The target is KOO61_10355, a UPF0102 protein from Spirochaetales. Its site combines the face of a helix with a neighbouring strand, offering nonpolar patches, charged side chains and backbone groups free to form hydrogen bonds.

Target sequence: MNASRSGSAGERLAAAYLCDYGYQVIERNFRKASGEVDIIAVEGGTIAFCEVKSWERMPISGLEQALSRRKQGRIIRTSLWFLQEHPEFADFQPRFDLLFVSNGSVEHIKNAFDGRGAL

Starting nanobody (VHH): QVQLQESGGGLVQAGGSLRLSCAASGRTSSINAIGWFRQAPGKEREFVAAISWSGGNTKYVDSVKGRFTISRDNSKNTVYLEMNSLKPEDTAVYYCGADITRLSSGIDIDMYVYWGQGTQVTVSS

Structure prediction before any mutation:
């Protein structure tokens, strides 16, 4: 499989990782005027809105600090559109996650930021 | 994880037929769709056909409609691509892929996260 672009390859690895760890991946690259959510996945009663970061080396800042407040806001607003369009997930608990992809491995940071108050 | 293995490629005269097979193993319950893609020399890999893992819904690129048929044998976790009325422009390496995303169109190559190694189809004039 020729997945040479690092962003696209990183997202595929993250999706496979979530699947291997029991998530059902619902949608990828969900886009609205408000922004984009890279992966939307469910596990148990939780719906996780995931941002994927691909690095060849780890950032100097902490992993949870890799996402600007502006980007967090865009993810939250875009997730609201998804929930409005998919009422079947109305009873799921939303969670906002980061997945860091480096050298073929994935680190999953659950609850990387809190957006539930804005939903 | 899902493993995919293609078979059934070969050399055939124009107008002939081949049947490709894609055998899936591993966590096959996570599969949403199986797609066939092809890559001719010097070109990007392109969508050919897809079938939903449950329900049997199919999609085809326009250039193969009426000539190719995708189907699934549920008992064997195997997807087939019946290729009829083959043309020299169908010459390519054919790959099967697995899409694990529930709300996927089935036609976007970037949604396919597991891939087989490919099987060569050559159509002589």
């Amino acid at each position: 499989m020729n997945a040479s672009r690092s962003g696209s390859a990183g997202e595929r690895l993250a999706a496979a990782y979530l699947c291997d760890y029991g998530y059902q991946v619902i949608e990828r690259n969900f886009r609205k005027a408000s922004g984009e959510v890279d992966i939307i996945a469910v596990e148990g009663g939780t719906i996780a809105f995931c941002e994927v970061k691909s690095w060849e080396r780890m950032p100097i800042s902490g992993l949870e600090q890799a996402l600007s407040r502006r980007k967090q806001g865009r993810i939250i607003r875009t997730s609201l559109w998804f929930l409005q369009e998919h009422p079947e997930f109305a009873d799921f608990q939303p969670r906002f996650d980061l997945l860091f992809v480096s050298n073929g491995s994935v680190e999953h940071i659950k609850n990387a930021f809190d957006g539930r108050g804005a939903l | 994880q899902v493993q995919l293995q293609e078979s059934g490629g070969g050399l055939v005269q124009a107008g002939g037929s081949l049947r490709l097979s894609c055998a899936a193993s591993g966590r096959t319950s996570s599969i949403n769709a199986i797609g066939w893609f092809r890559q001719a020399p010097g070109k990007e890999r392109e969508f050919v056909a897809a079938i939903s893992w449950s329900g049997g819904n199919t999609k085809y690129v326009d250039s193969v409609k009426g000539r190719f048929t995708i189907s699934r044998d549920n008992s064997k976790n195997t997807v087939y691509l019946e290729m009829n009325s083959l043309k020299p422009e169908d010459t390519a390496v054919y790959y099967c892929g697995a899409d694990i995303t529930r709300l996927s169109s089935g036609i976007d190559i970037d949604m396919y996260v597991y891939w087989g190694q490919g099987t060569q189809v050559t159509v002589s004039s």

All structures and effects on binding described here come from computation, not from experiment. Residues are numbered sequentially along each chain, without an antibody numbering scheme.

The starting nanobody, which is the first working design, engages mainly through its third complementarity-determining region (CDR3). Its residues 100 to 103 follow the target's strand, while Asp110, Val113 and Tyr114 meet the helix.

The first variant changes isoleucine 100 to valine, shortening a CDR3 side chain that rests against the target's Ala15, Cys19 and Val25. The substitution is predicted to be deleterious. No reliable pose emerges, but isoleucine's extra carbon plausibly helps fill the space between helix and strand.

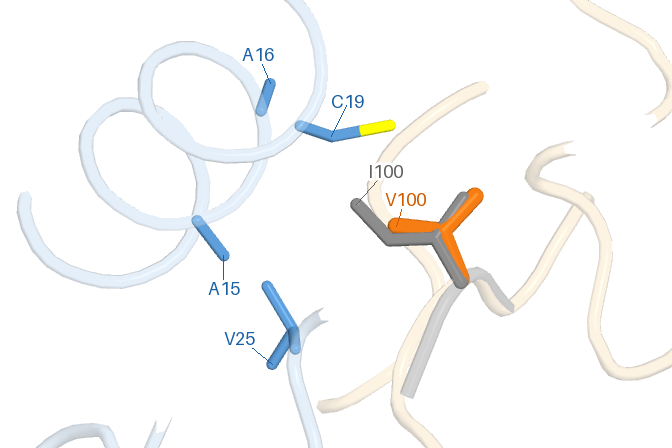
Isoleucine 100 to valine, overlaid on the earlier pose, with the old side chain gray, the new one orange and target Ala15, Ala16, Cys19 and Val25 blue. Throughout, dashed lines are the polar contacts of just the one model drawn; the text counts only contacts that most of the models share.

In CDR1, arginine 27 to asparagine replaces a residue that only grazes target Cys19 and Asp20. This is also predicted to be deleterious. The modelled arrangement becomes uncertain, and such faint original contacts do not explain the loss.

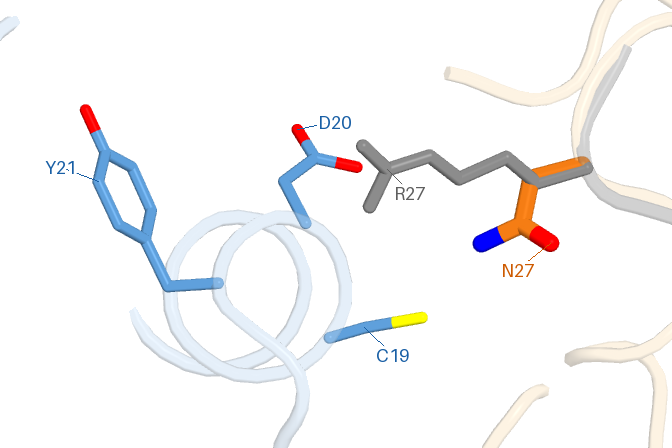
Arginine 27 to asparagine, overlaid on the earlier pose near target Cys19, Asp20 and Tyr21.

Serine 30 to histidine, at a CDR1 position just reaching target Cys19, is paired with isoleucine 100 to valine between helix and strand. The predicted effect is deleterious. The complex has no dependable pose, and the histidine apparently fails to offset the valine.

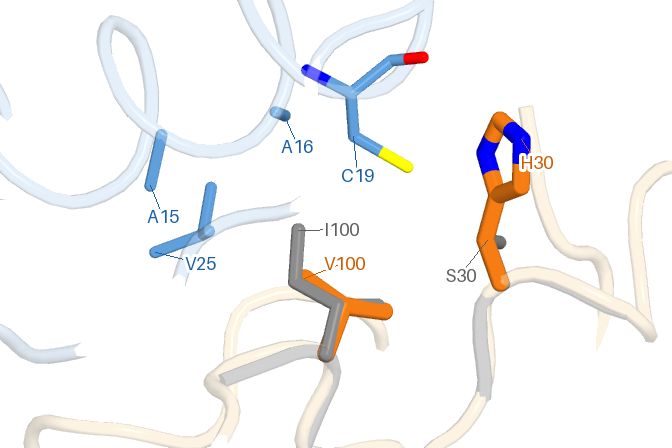
Serine 30 to histidine and isoleucine 100 to valine, overlaid on the earlier pose near target Ala15, Cys19 and Val25.

Leucine 103 to histidine alters a CDR3 residue that lies against target Ile26 and Glu27 and shares a backbone hydrogen bond with Ile26. It is predicted to be strongly beneficial, and the variant becomes the working design. Histidine keeps these contacts and adds a hydrogen bond to Glu27. Its ring probably suits this mixed surface because it can both pack and offer the carboxylate a polar partner, whereas leucine can only pack.

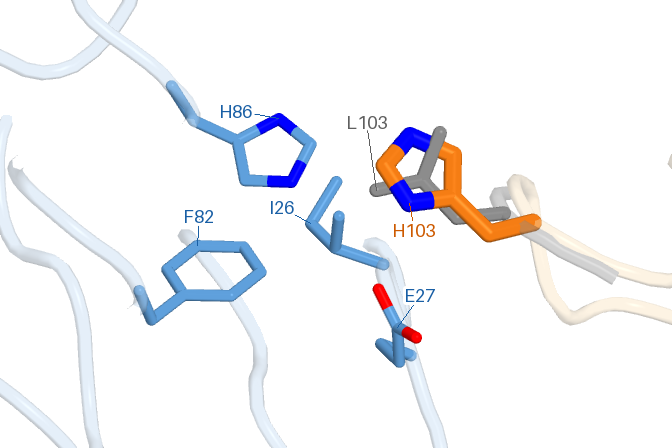
Leucine 103 to histidine, with target Ile26, Glu27, Phe82 and His86.

Isoleucine 100 to valine is next combined with arginine 102 to glutamine. The isoleucine now touches target Cys19 and Val25, while the arginine pairs its backbone with Val25 and leans on Ile26. Together they are predicted to be strongly deleterious. No trustworthy pose results, and the cost cannot be divided between the substitutions.

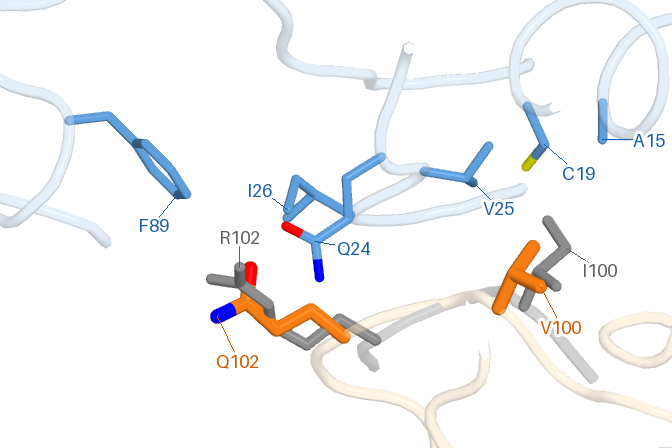
Arginine 102 to glutamine and isoleucine 100 to valine, with target Cys19, Val25, Ile26 and Phe89.

Another variant joins serine 30 to histidine, beside target Cys19, with tyrosine 114 to phenylalanine. The tyrosine sits on target Ala16 and hydrogen-bonds to its backbone and to Asp20. The prediction is neutral, so the working design stands. Phe114 gives up those bonds and covers Ala16 and Cys19, while His30 contacts Cys19 and bonds to the backbone of target Tyr23. Elsewhere, binder Glu44 gains a salt bridge to target Arg5, and the Ile100 backbone bonds to target Gln24. Gains and losses may simply cancel.

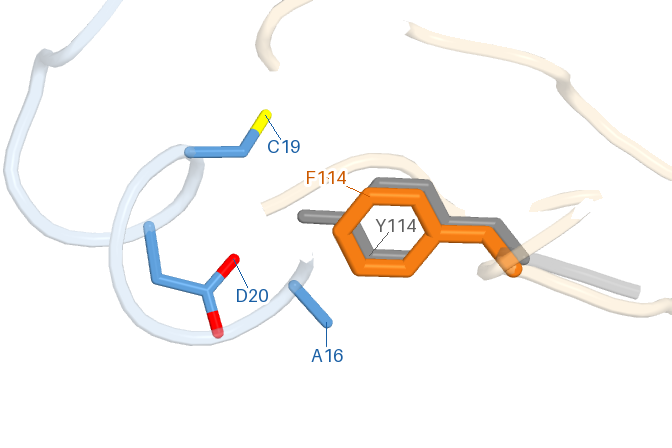
Tyrosine 114 to phenylalanine, with target Ala16, Cys19 and Asp20.

Threonine 101 to asparagine and arginine 102 to leucine change adjacent residues along the target's strand, the first touching Val25 and Glu27, the second Val25 and Ile26. A strongly deleterious effect is predicted. The binder can no longer be placed with confidence, and either substitution could be disturbing the fit to the strand.

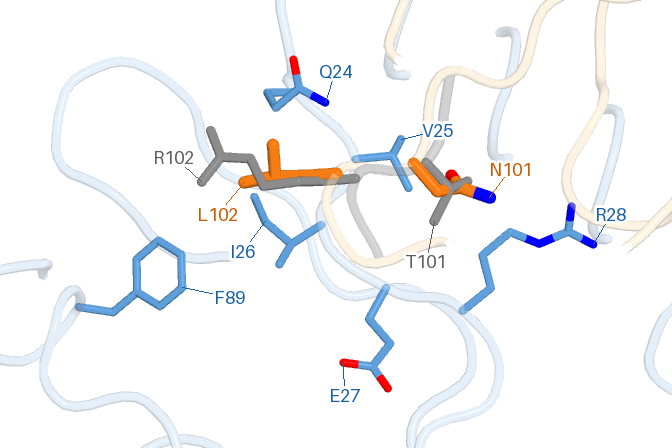
Threonine 101 to asparagine and arginine 102 to leucine, with target Gln24 through Arg28 and Phe89.

Arginine 102 to asparagine, made alone, affects the residue that meets target Val25 and Ile26. It is predicted to be strongly deleterious, and leaves the pose unresolved. Asparagine could in principle make the same backbone bond, so the side chain seems to matter, perhaps because arginine's long aliphatic stem covers Ile26.

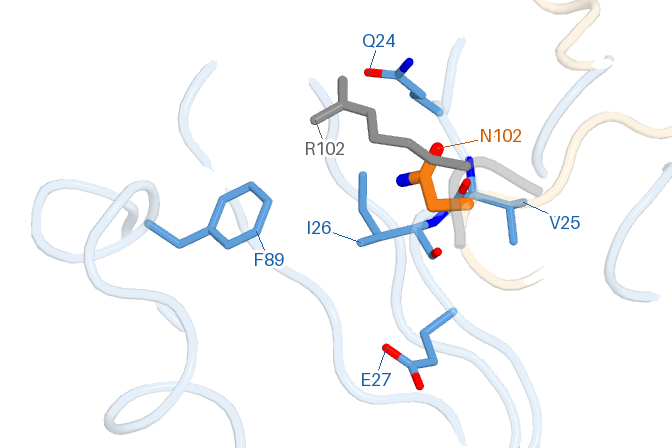
Arginine 102 to asparagine, overlaid on the earlier pose near target Val25, Ile26 and Phe89.

Histidine 103 to glycine removes the ring lying on target Ile26 and Glu27, and comes with isoleucine 100 to valine beside Cys19 and Val25. The pair is predicted to be deleterious. Gly103 makes no lasting contact and Val100 keeps only Cys19, although binder Arg102 gains a salt bridge to target Glu88 and contact with Phe89. A looser hold on the strand probably outweighs these additions.

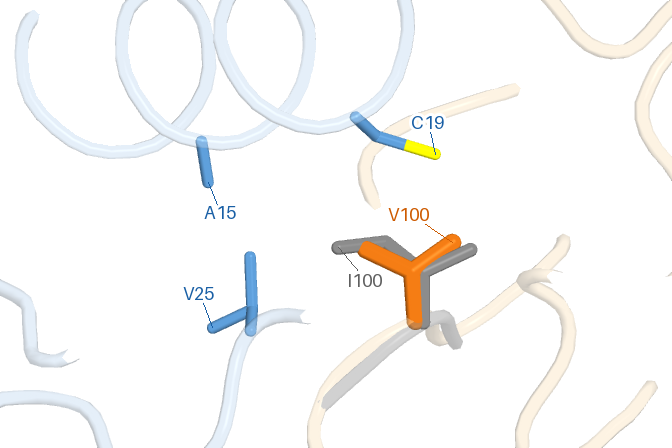
Isoleucine 100 to valine, with target Ala15, Cys19 and Val25.

Arginine 27 to serine shortens a CDR1 residue that, in the working design, hydrogen-bonds to the backbone of target Cys19. The prediction is strongly deleterious. Serine finds no stable contact, and the binder shifts on the target. Since asparagine also fares poorly here, arginine's reach or charge may help orient the nanobody.

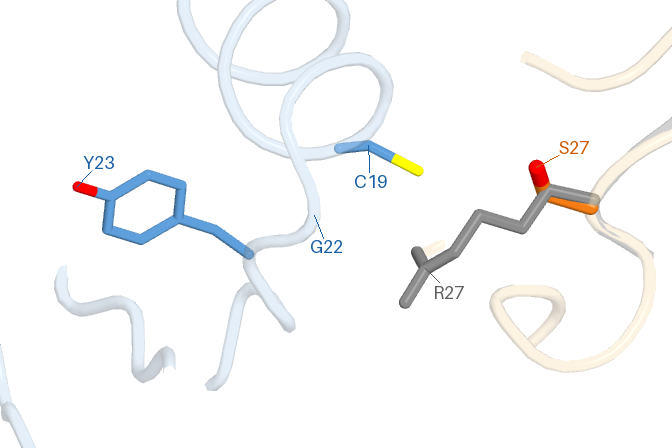
Arginine 27 to serine, with target Cys19, Gly22 and Tyr23.

Tyrosine 114 to isoleucine puts a branched aliphatic side chain where the ring meets target Ala16 and Asp20. This substitution is predicted to be strongly deleterious, and no convincing pose is found. Phenylalanine also lacks the hydroxyl yet is tolerated in the earlier pairing, which suggests that the flat ring is the more important feature.

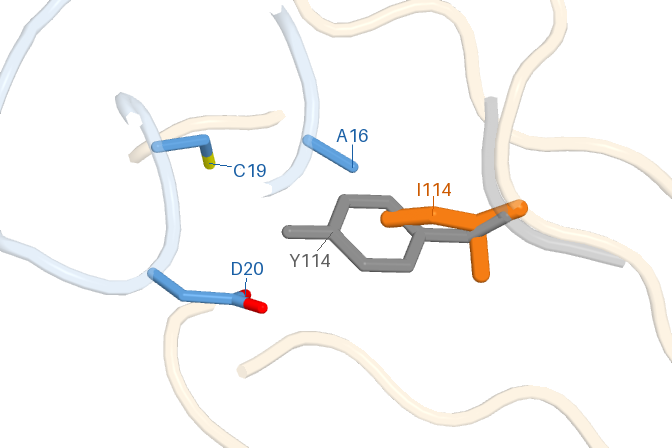
Tyrosine 114 to isoleucine, overlaid on the earlier pose near target Ala16, Cys19 and Asp20.

Aspartate 110 to threonine accompanies isoleucine 100 to valine, the latter again beside target Cys19 and Val25. The aspartate forms a salt bridge with target Arg12, touches Ser6 and hydrogen-bonds to Gly7 and Arg28. The variant is predicted to be deleterious. Thr110 retains only the bond from its backbone to Arg28, while Val100 loses Val25 and gains a backbone bond to target Gln24. Losing the charge pair may contribute, but the valine, unfavourable on its own earlier, could also account for the result.

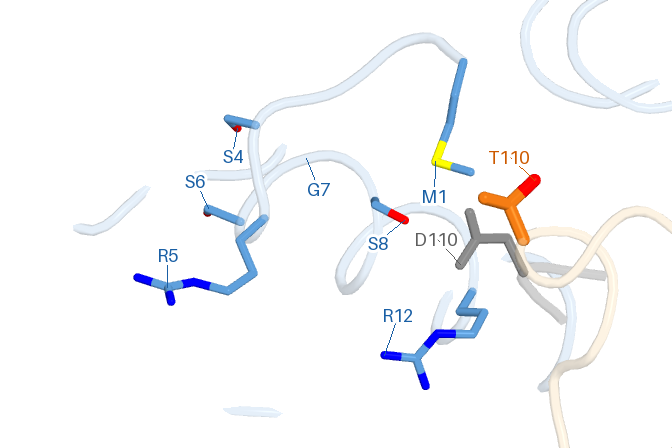
Aspartate 110 to threonine, with target Ser6, Gly7, Ser8 and Arg12.

Threonine 101 to valine exchanges a hydroxyl for a methyl group against target Val25 and Glu27. It is predicted to be neutral and is not carried forward. Valine keeps both contacts and also reaches target Arg28, so the small branched shape probably counts for more than the hydroxyl.

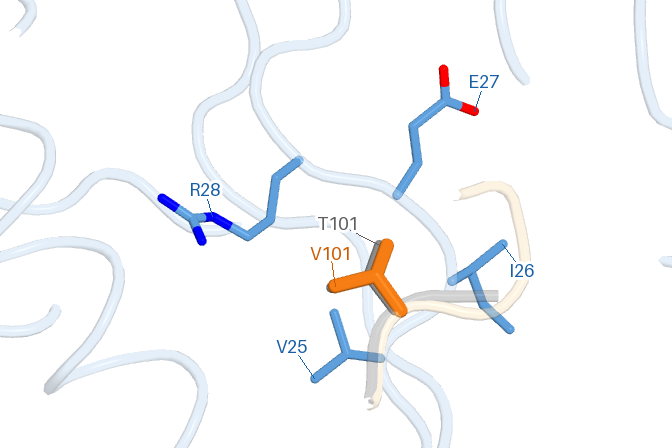
Threonine 101 to valine, with target Val25, Ile26, Glu27 and Arg28.

Methionine 111 to tyrosine, at a CDR3 position resting on target Arg28, is combined with tyrosine 114 to phenylalanine over Ala16 and Asp20. The combination is predicted to be beneficial, and both substitutions enter the working design. Tyr111 lies against Arg28 and adds a hydrogen bond to its backbone, Phe114 covers Ala16, Cys19 and Asp20, and the Ile100 backbone bonds to target Gln24. Tyr111's union of packing and hydrogen bonding is a plausible source of the gain, though neither substitution is tested alone.

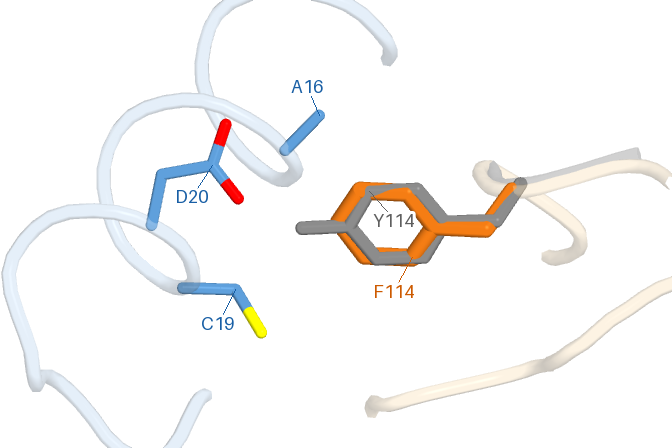
Tyrosine 114 to phenylalanine, beside target Ala16, Cys19 and Asp20.

Threonine 101 to serine trims a residue now touching target Val25, Glu27 and Arg28, while tyrosine 112 to tryptophan enlarges one that scarcely reaches Arg12. The predicted effect is strongly deleterious. With no well-defined pose, the cause could be the missing methyl group, the bulkier ring or both.

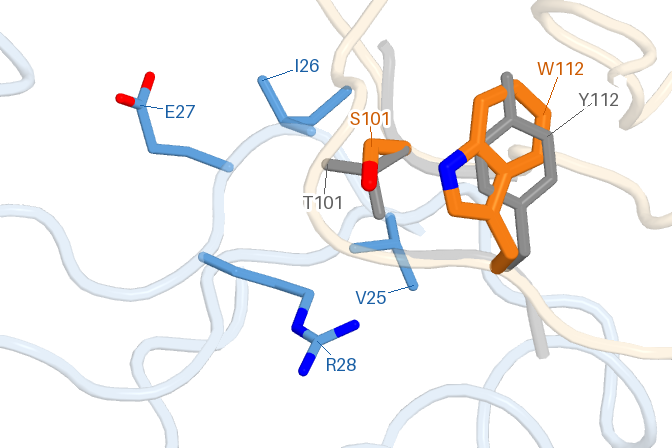
Threonine 101 to serine and tyrosine 112 to tryptophan, overlaid on the earlier pose near target Val25 through Arg28.

Serine 29 to isoleucine, at a CDR1 position brushing target Gln24, is made with isoleucine 100 to tyrosine, against Ala15, Cys19 and Val25. This variant is predicted to be strongly deleterious. Its placement is uncertain. Tyrosine may be too large for the space between helix and strand, but the CDR1 change could share responsibility.

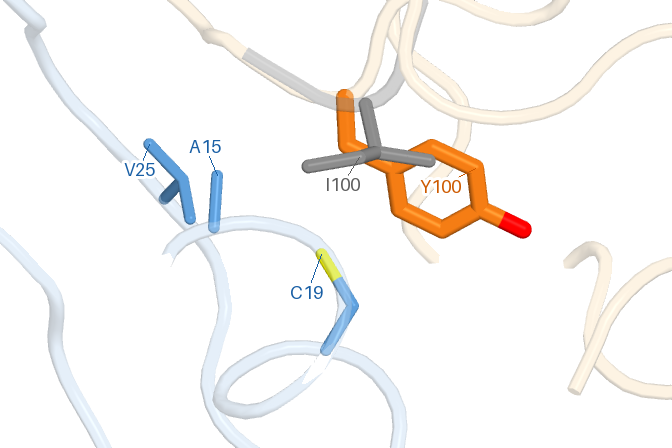
Isoleucine 100 to tyrosine, with target Ala15, Cys19 and Val25.

The best design overall carries leucine 103 to histidine, methionine 111 to tyrosine and tyrosine 114 to phenylalanine. It is predicted to bind far better than the starting nanobody, and its interface is modelled with confidence.

Final sequence: QVQLQESGGGLVQAGGSLRLSCAASGRTSSINAIGWFRQAPGKEREFVAAISWSGGNTKYVDSVKGRFTISRDNSKNTVYLEMNSLKPEDTAVYYCGADITRHSSGIDIDYYVFWGQGTQVTVSS

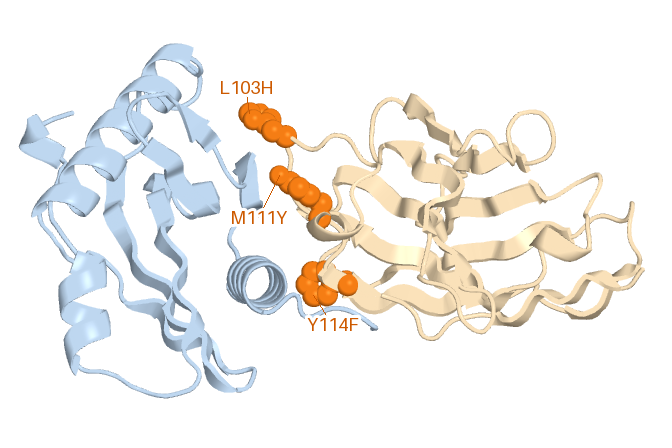
The whole final complex, with the target pale blue, the binder pale orange and the side chains that differ from the start as orange spheres.

Against this target, the predictions favour a CDR3 that pairs its backbone with the strand at Val25 and Ile26 while covering the adjacent helix. Along the strand, they favour isoleucine at binder position 100, a small branched residue such as threonine or valine at 101, and arginine at 102. Histidine at 103, which both packs and hydrogen-bonds to target Glu27, gives the clearest single gain.

Elsewhere they favour an aromatic ring at binder position 114, with the best result coming from phenylalanine alongside Tyr111 on target Arg28. They also support keeping the binder's Arg27 and, less certainly, its Asp110 opposite target Arg12. The changes they discourage are shorter side chains at binder positions 27, 100 and 102 and loss of the ring at 114. Glycine at 103, serine at 101 and a bulky ring at 100 also look best avoided, though that evidence comes only from paired substitutions.